A phenylalanine sits midway along a helix near the N-terminus of the target, a DUF2262 domain-containing protein from Clostridium tetani. That helix and the target's first strand form the site approached by an 83-residue minibinder. All structures and binding outcomes here are computational estimates, and none has been measured.

Target: MSISLDISLKDKDTFDNNKIENYIKEFKKHLIWIENNEKAICDALIEDDMIGLAEEWVESSEETVINGEKVYVDGDNIFKLPISEEDFCKSLYFNSIVVRIDEDMEIMDSRIMIEAFIDTNPDYFAGHSMEVTITDNYKISVDGLAG

Starting binder: KEIEYRVKDEEELPKVIVKVIKKYGIDESLTIELFEDEDELGITVTVQADGDTFVIRDDGPGDLDELLDLLDLIIEEIEEEEE

Structure prediction before any mutation:
């Protein structure tokens, strides 16, 4: 897992200990929010039909029968359909989180942008990550599969 | 260019990070990488400032809670040096 803080500053002469401290505090604040709101992130993924997409990807995997039950196999992954919301949310883990701060909003339309890349275990998407963007007011946007 | 610091003690990690940040400033990014690679867990801190990259490595295990604790220690170190 990779977690980074990326700050866009207009002027290199702004070496200011108070600004650095405040950016670190904002970084921490947003990481705590993510830790406390994983359910809201999963609900956003489900609302964008990522379970349906996961089932399509699983159905394209190699099919076999184990103990009289139809299963799908991809490497070490064994899948059963349908994928419940509970199992989908439990499968999620962050691959990377980037917190971007654009103080003057010269590059971004919002001062804060959080980019998260989310994987699943078992791996429903054959090594692809789901991409989520979170902006000011913690509005969650699902961008789809990356990779 | 990339410049590497090695930290001998966990207690020194936030102090080294603050010294690097203060000496060179942050002008692009601060990257803290938590990695799980078989039997190795750790924290790699990369500071990019003034066109240079400074890599600070700690051999200790890392997770999000440890990162949050490290951020607290960095904040405390910055506040102490301002007095």
């Amino acid at each position: 897992m990779s977690i980074s803080l990326d700050i866009s500053l207009k002027d290199k002469d702004t070496f200011d200990n108070n600004k650095i401290e405040n950016y670190i505090k904002e970084f921490k604040k947003h990481l705590i929010w993510i830790e406390n709101n994983e359910k809201a992130i999963c609900d956003a993924l489900i609302e964008d039909d990522m379970i349906g997409l996961a089932e399509e990807w699983v159905e394209s995997s190699e099919e076999t029968v184990i103990n009289g039950e139809k299963v799908y196999v991809d490497g070490d992954n064994i899948f059963k359909l349908p994928i419940s919301e509970e199992d989908f949310c439990k499968s999620l883990y962050f691959n990377s989180i980037v917190v971007r701060i654009d103080e003057d909003m010269e590059i971004m339309d919002s001062r804060i942008m959080i980019e998260a890349f989310i994987d699943t275990n078992p791996d429903y998407f054959a090594g692809h990550s789901m991409e989520v963007t979170i902006t000011d007011n913690y509005k969650i946007s699902v961008d789809g599969l990356a990779g | 260019k990339e410049i590497e610091y090695r930290v001998k003690d966990e207690e020194e990690l936030p102090k080294v990070i603050v010294k690097v940040i203060k000496k060179y400033g942050i002008d692009e990014s601060l990257t803290i990488e938590l990695f799980e690679d078989e039997d190795e867990l750790g924290i790699t801190v990369t500071v990019q400032a003034d066109g240079d990259t400074f890599v600070i490595r700690d051999d200790g295990p890392g997770d999000l809670d440890e990162l949050l604790d490290l951020l607290d220690l960095i904040i405390e170190e910055i506040e102490e040096e301002e007095e």

Each candidate is built on the best design so far, the incumbent, and compared with it. Residues belong to the binder unless marked as the target's.

## Candidate 1: along the second helix

Leu64Asp/Asp65Pro/Asp72His/Ile75Leu alters the second helix. Leu64 touches target Leu31 and Glu35, Asp65 lies near that glutamate, Asp72 pairs with target Lys28, and Ile75 meets target Glu21, Ile24 and Lys25.

What these changes do to predicted binding is weaken it greatly. The model cannot place the binder reliably. A helix-breaking proline, a charge replacing leucine and a lost salt bridge are all plausible causes.

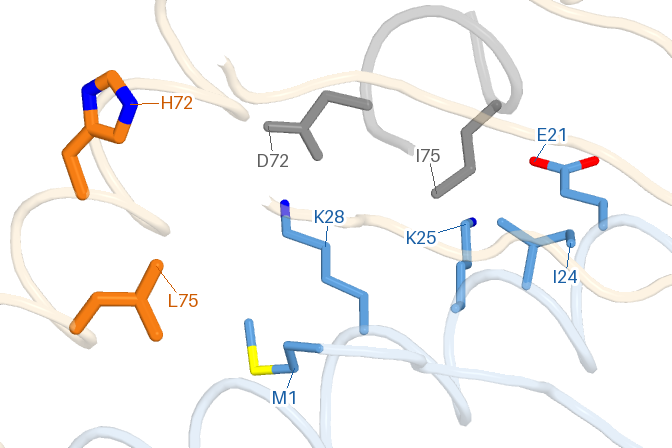
Ile75Leu and Asp72His on the earlier pose near target Glu21, Ile24, Lys25 and Lys28, with old side chains gray, new ones orange and target residues blue. Throughout, dashed lines are the polar contacts of just the one model drawn; the discussion ignores those that don't recur across predictions.

## Candidate 2: positions 30 and 79

In Leu30Ile/Glu79Arg, the old leucine makes a backbone hydrogen bond from the second strand to target Leu5. Glu79 pairs with target Lys25 but sits beside target Glu21.

Think of this as neutral for predicted binding; the incumbent stays. Ile30 keeps the backbone bond. Arg79 pairs with target Glu21 but now faces target Lys25, apparently trading one attraction and repulsion for another.

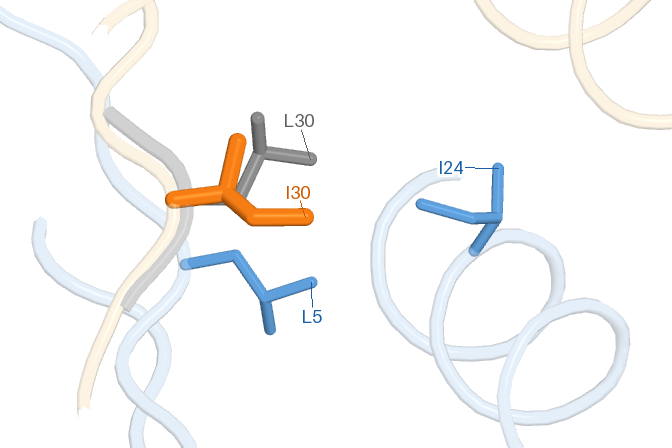
Leu30Ile beside target Leu5 and Ile24.

## Candidate 3: positions 32 and 75

Ile32Ser/Ile75Tyr replaces a strand residue backbone-bonded to target Ile3 and the helix residue lying against target Glu21, Ile24 and Lys25.

The modelled interaction loses much of the incumbent's strength, and no dependable pose emerges. Serine may remove nonpolar support from the strand, or tyrosine may fit poorly between the helices.

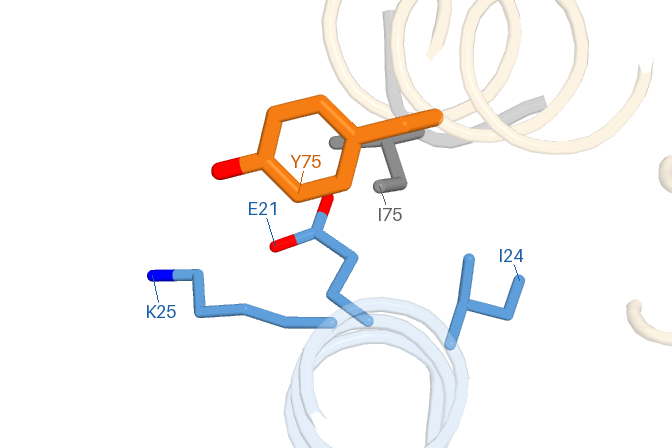
Ile75Tyr with target Glu21, Ile24 and Lys25.

## Candidate 4: along the second strand

Glu28Asp/Leu30Glu/Glu33Ser/Leu34Asp changes the strand that pairs with the target. Glu28, Leu30 and Leu34 make backbone bonds to target Ile7, Leu5 and Met1 respectively, while Glu33 touches target Ser2.

In this variant, the predicted interaction is weakened. All the changed positions lose steady contact, and the binder shifts so that Gly42 and Thr44 bond to the target strand instead. Backbone pairing probably depends on side chains too, and aspartate is a poor strand former.

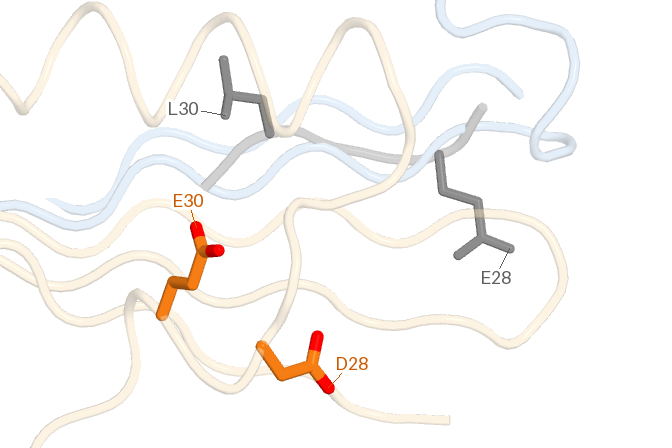
Leu30Glu and Glu28Asp, with the old binder laid onto the new pose.

## Candidate 5: positions 30 and 71

Leu30Asn/Leu71Glu replaces the strand partner of target Leu5 and a leucine nestled against target Ile24, Phe27 and Lys28.

This binder is predicted to underperform the incumbent by far, and its placement is uncertain. Burying glutamate against target Phe27 should be costly, though the polar asparagine may share the blame.

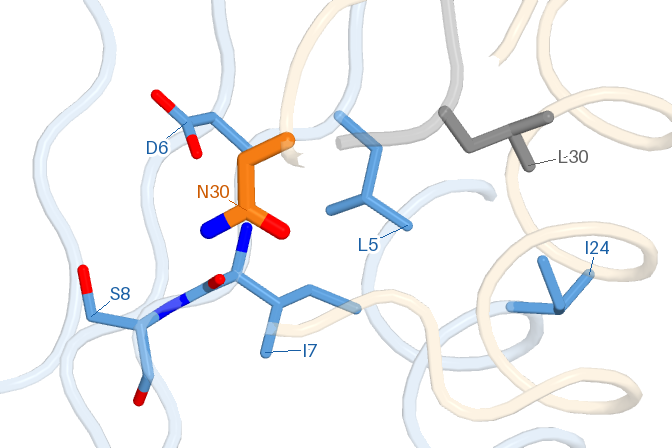
Leu30Asn on the earlier pose, near target Leu5, Ile7 and Ile24.

## Candidate 6: both helices and the strand

Ile21Leu/Thr31Ile/Leu67Ile/Leu71Pro spans the interface. Ile21 touches target Ile20, Thr31 grazes target Ser2 through Ser4, Leu67 meets target Ile3, and Leu71 covers target Ile24, Phe27 and Lys28.

The computed effect is a large weakening of binding, with no trustworthy pose. Proline is the leading suspect, since it both disrupts a helix and removes a central leucine.

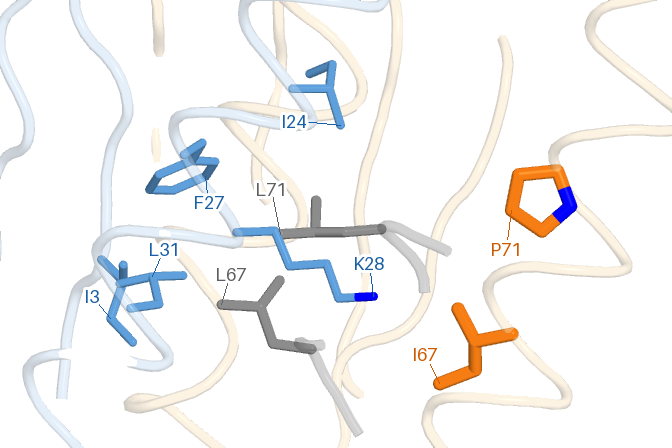
Leu71Pro and Leu67Ile on the earlier pose, with target Ile3, Ile24, Phe27 and Leu31.

## Candidate 7: positions 68 and 82

In Leu68Phe/Glu82Ala, the old leucine rests on target Lys28, Leu31 and Ile32. Glu82 touches target Asn17 near the like-charged target Glu21.

Count this as neutral for predicted binding, so it is not kept. Phe68 has the same neighbours, Ala82 loses contact, and Leu30 switches its backbone partner to target Ile7. The patch facing position 68 seems to accept a ring without rewarding it.

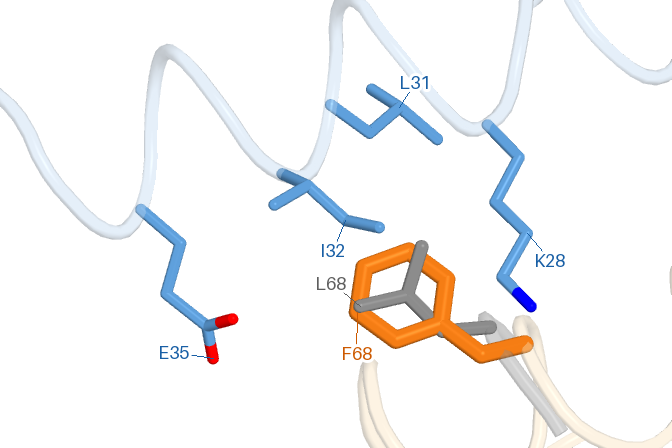
Leu68Phe against target Lys28, Leu31 and Ile32.

## Candidate 8: positions 27 and 68

Asp27Ile/Leu68Trp changes a loop residue that only brushes target Ile7 and Lys12, plus the leucine on target Lys28, Leu31 and Ile32.

The modelled interaction keeps roughly the incumbent's strength, and the changes are dropped. Trp68 covers the same patch, Ile27 reaches target Leu9, and the pose shifts as the strand pairing slides. Position 68 evidently has room to spare.

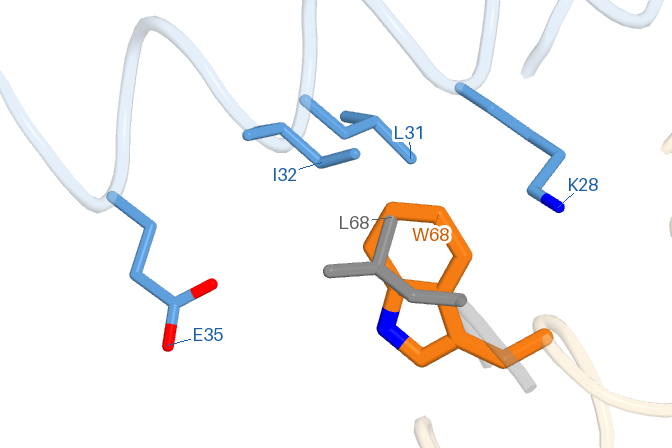
Leu68Trp against target Lys28, Leu31 and Ile32.

## Candidate 9: positions 21 and 82

Ile21Phe/Glu82Asp changes a first-helix contact with target Ile20 and the glutamate near target Asn17 and Glu21.

Here the predicted interaction is preserved, and the incumbent stays. Phe21 adds target Phe15, but Asp82 loses target Asn17 while keeping the repulsion, and Ser29 and Glu33 lose their contacts. Gains and losses may cancel.

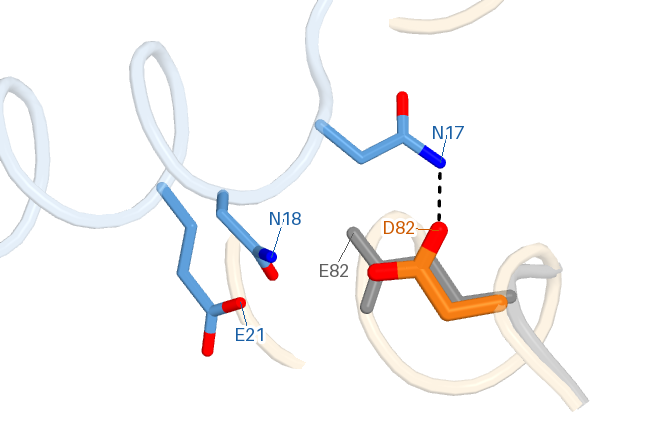
Glu82Asp near target Asn17 and Glu21.

## Candidate 10: the second helix's inner face

Leu68Pro/Leu71Trp/Ile75Leu/Ile78Lys replaces a nonpolar stripe. Leu68 touches target Lys28, Leu31 and Ile32; Leu71 reaches target Phe27; Ile75 meets target Ile24; and Ile78 touches target Asn17 and Glu21.

This design falls far below the incumbent in predicted binding and has no reliable placement. Proline probably distorts the helix, and tryptophan may crowd target Phe27, but the effects cannot be separated.

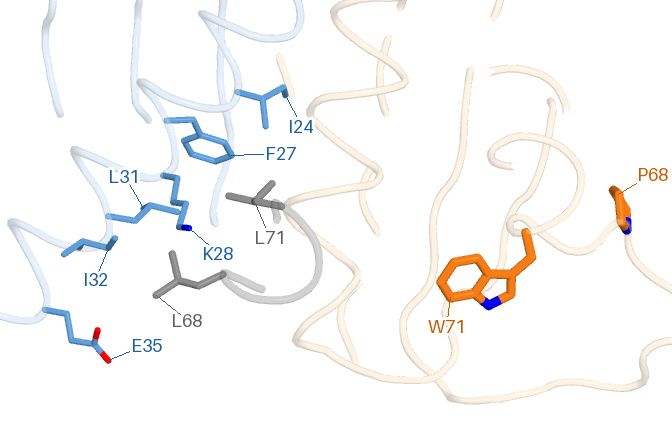
Leu68Pro and Leu71Trp on the earlier pose, with target Ile24, Phe27, Lys28, Leu31 and Ile32.

## Candidate 11: positions 68 and 75

Leu68Gln/Ile75Ala changes the contacts over target Leu31 and Ile32 and, further along, target Glu21, Ile24 and Lys25.

What the pair does to computed binding is weaken it sharply, leaving the pose unresolved. Glutamine is polar and alanine short, so the helix probably loses nonpolar coverage in both places.

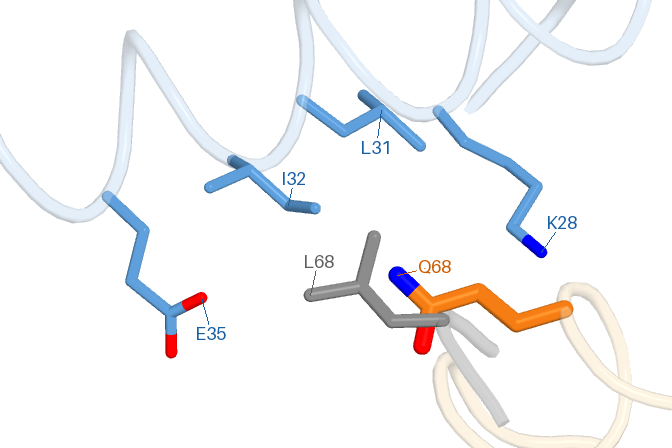
Leu68Gln near target Lys28, Leu31 and Ile32.

## Candidate 12: positions 21, 48, 57 and 65

In Ile21Leu/Gln48Glu/Arg57Asp/Asp65Glu, the old isoleucine touches target Ile20 and Asp65 lies near target Glu35. Gln48 and Arg57 make no lasting target contact.

Think of these as neutral for predicted binding; none is kept. Leu21 retains its neighbour, Glu65 retains the repulsion, and positions 48 and 57 stay clear of the target. New loop contacts perhaps offset lost strand bonds.

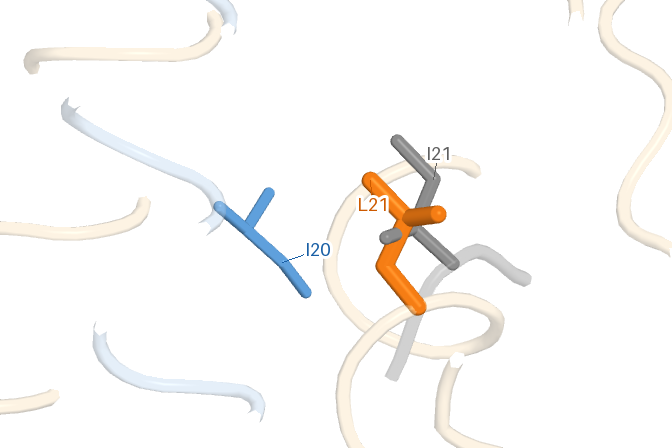
Ile21Leu beside target Ile20.

## Candidate 13: positions 35 and 75

Phe35Ile/Ile75Arg changes a strand residue with no steady target contact and the isoleucine against target Glu21, Ile24 and Lys25.

The predicted interaction is about as strong as the incumbent's, which stays. Ile35 grazes target Met1, while Arg75 keeps its neighbours and forms a salt bridge with target Glu21. Arginine's long carbon chain may stand in for isoleucine.

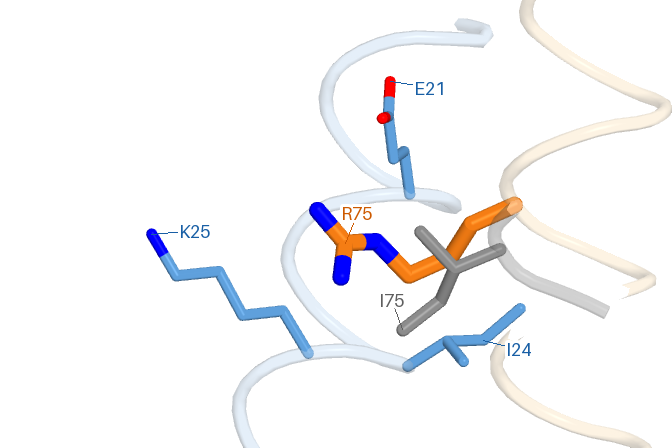
Ile75Arg with target Glu21, Ile24 and Lys25.

## Candidate 14: loop, strand and helix

Asp27Trp/Ser29Glu/Asp72Trp/Ile75Tyr replaces a light contact with target Ile7 and Lys12, a contact with target Asp6, the salt bridge to target Lys28, and the isoleucine over target Ile24.

In this variant, the modelled interaction is weakened. The binder docks differently: Trp72 and Tyr75 move toward target Asn17 and Ile20, Trp27 meets target Leu9 and Phe15, and Glu29 pairs with target Arg100 beside the like-charged target Asp6. The large rings may not fit the original arrangement.

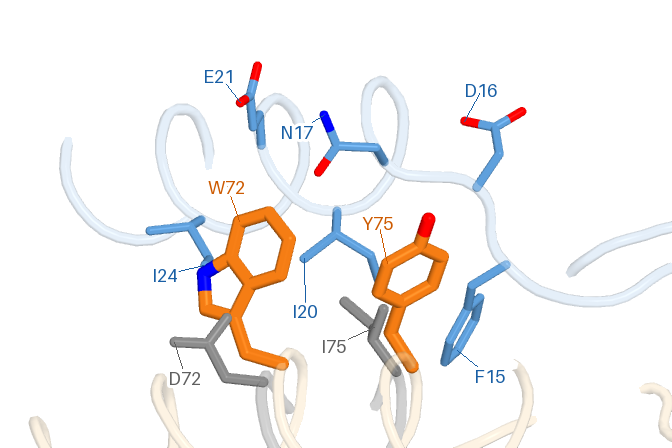
Ile75Tyr and Asp72Trp near target Phe15, Asn17, Ile20, Glu21 and Ile24, with the old binder laid onto the new pose.

## Candidate 15: positions 35 and 64

Phe35Trp/Leu64Tyr changes the strand phenylalanine that lacks steady contact and the leucine touching target Leu31 and Glu35.

This binder is predicted to outperform the incumbent and replaces it. Tyr64 touches target Ile3 and Leu31 and hydrogen-bonds to the latter's backbone. Trp35 only skims target Met1 and Ser2, and the strand pairing slides. Tyrosine's mix of ring and hydroxyl is the likelier source of the gain, though it is not tested alone.

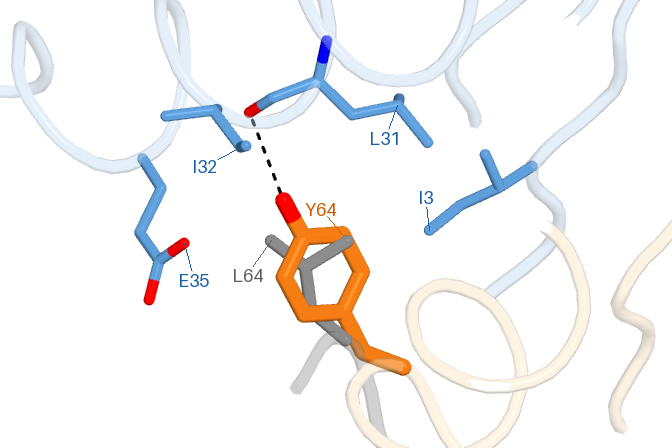
Leu64Tyr with target Ile3, Leu31, Ile32 and Glu35.

## Candidate 16: positions 27 and 32

Asp27Leu/Ile32Phe builds on that design, where Asp27 brushes target Leu9, Lys10 and Asp11. Ile32 now touches target Phe27 and bonds to the backbone of target Leu5.

The computed effect is stronger binding, and both changes carry forward. The pose shifts, with Leu27 against target Ile7 and Phe15. Phe32 meets target Phe27 and restores the backbone bond to target Ile3. Both plausibly fill nonpolar space better.

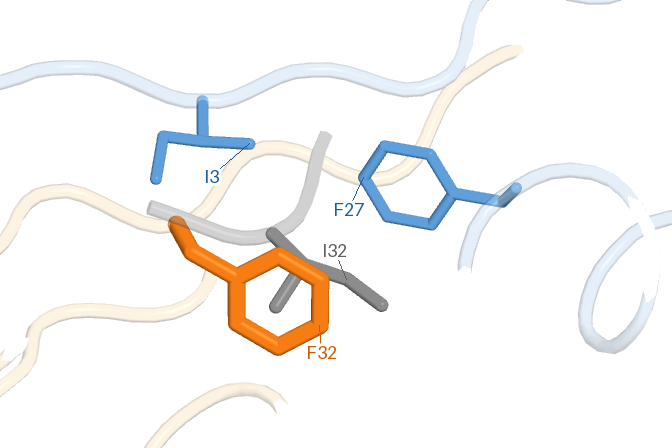
Ile32Phe with target Ile3 and Phe27, the old binder laid onto the new pose.

## Candidate 17: positions 27, 29, 32 and 72

In Leu27Met/Ser29Leu/Phe32Trp/Asp72Glu, Leu27 starts against target Ile7 and Phe15, Ser29 against target Asp6, and Phe32 against target Phe27. Asp72 touches and pairs with target Lys28.

Regard this as a downgrade to predicted binding. Met27 loses target Ile7, and Glu72 keeps the salt bridge but loses the close packing. Leu29 and Trp32 retain their partners. These small differences do not clearly explain the drop.

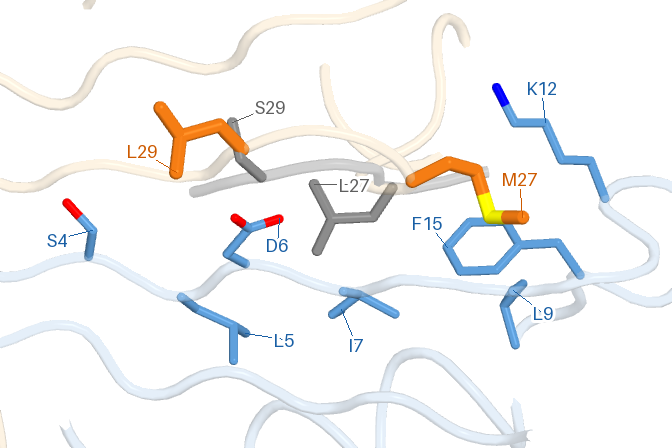
Leu27Met and Ser29Leu near target Asp6, Ile7 and Phe15.

## Candidate 18: positions 30, 35, 48 and 75

In Leu30Met/Trp35Phe/Gln48Lys/Ile75Val, Leu30 starts backbone-bonded to target Leu5, and Ile75 against target Glu21, Ile24 and Lys25. Trp35 and Gln48 have no steady target contact.

The modelled interaction gains strength, making this the incumbent. Met30 keeps its bond and reaches target Ile24, Val75 retains its neighbours, and positions 35 and 48 remain out of contact. Leu68 gains contact with target Lys28, and Leu71 with target Ile24. Methionine's reach and valine's compactness may let the helix seat more closely.

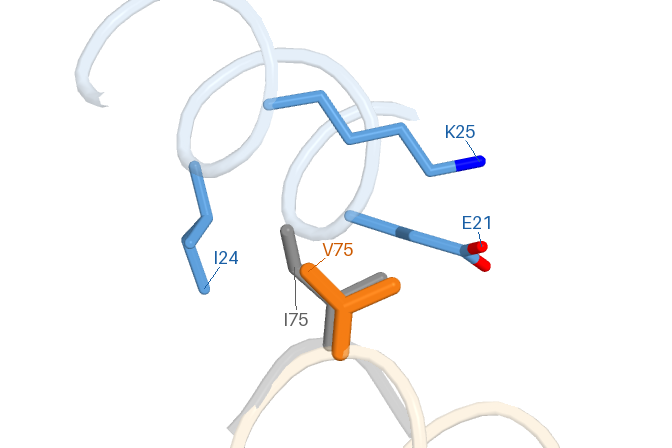
Ile75Val with target Glu21, Ile24 and Lys25.

## What the target wants

Candidate 18 is the best overall, with a confidently modelled interface and far stronger predicted binding than the start. It carries Asp27Leu/Leu30Met/Ile32Phe/Gln48Lys/Leu64Tyr/Ile75Val, with position 35 back to phenylalanine.

Final binder: KEIEYRVKDEEELPKVIVKVIKKYGILESMTFELFEDEDELGITVTVKADGDTFVIRDDGPGDYDELLDLLDLIVEEIEEEEE

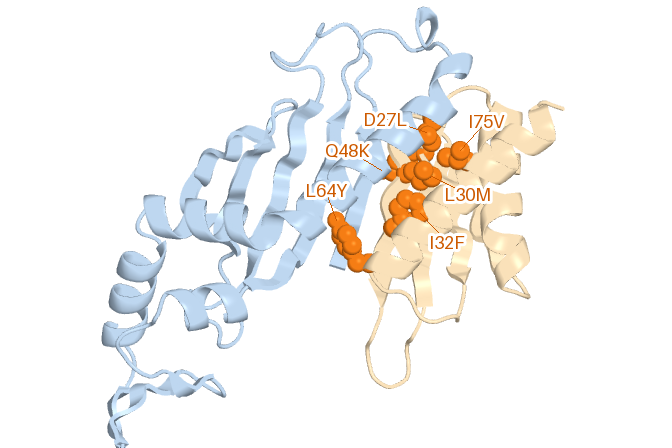
The final complex, with the target pale blue, the binder pale orange and side chains that differ from the start as orange spheres.

The predictions favor a binder that pairs a strand with the target's first strand and lays a helix along the target's helix. Positions 28, 30, 32 and 34 supply backbone bonds. Nonpolar side chains suit the surrounding surface: leucine at 27 by target Ile7 and Ile20, methionine at 30 by target Ile24, and phenylalanine at 32 against target Phe27.

On the helix, they favor tyrosine at 64 for target Leu31, a sizeable nonpolar residue at 68, leucine at 71 over target Phe27, and compact valine at 75, where arginine is also tolerated. Asp72 complements target Lys28. Because changes come in groups, these preferences are inferences.

The predictions disfavor proline in this helix, polar replacements at 30, 32, 68 or 71, aspartate at 64, and tyrosine or alanine at 75. Charge changes at the periphery bring no evident gain on their own.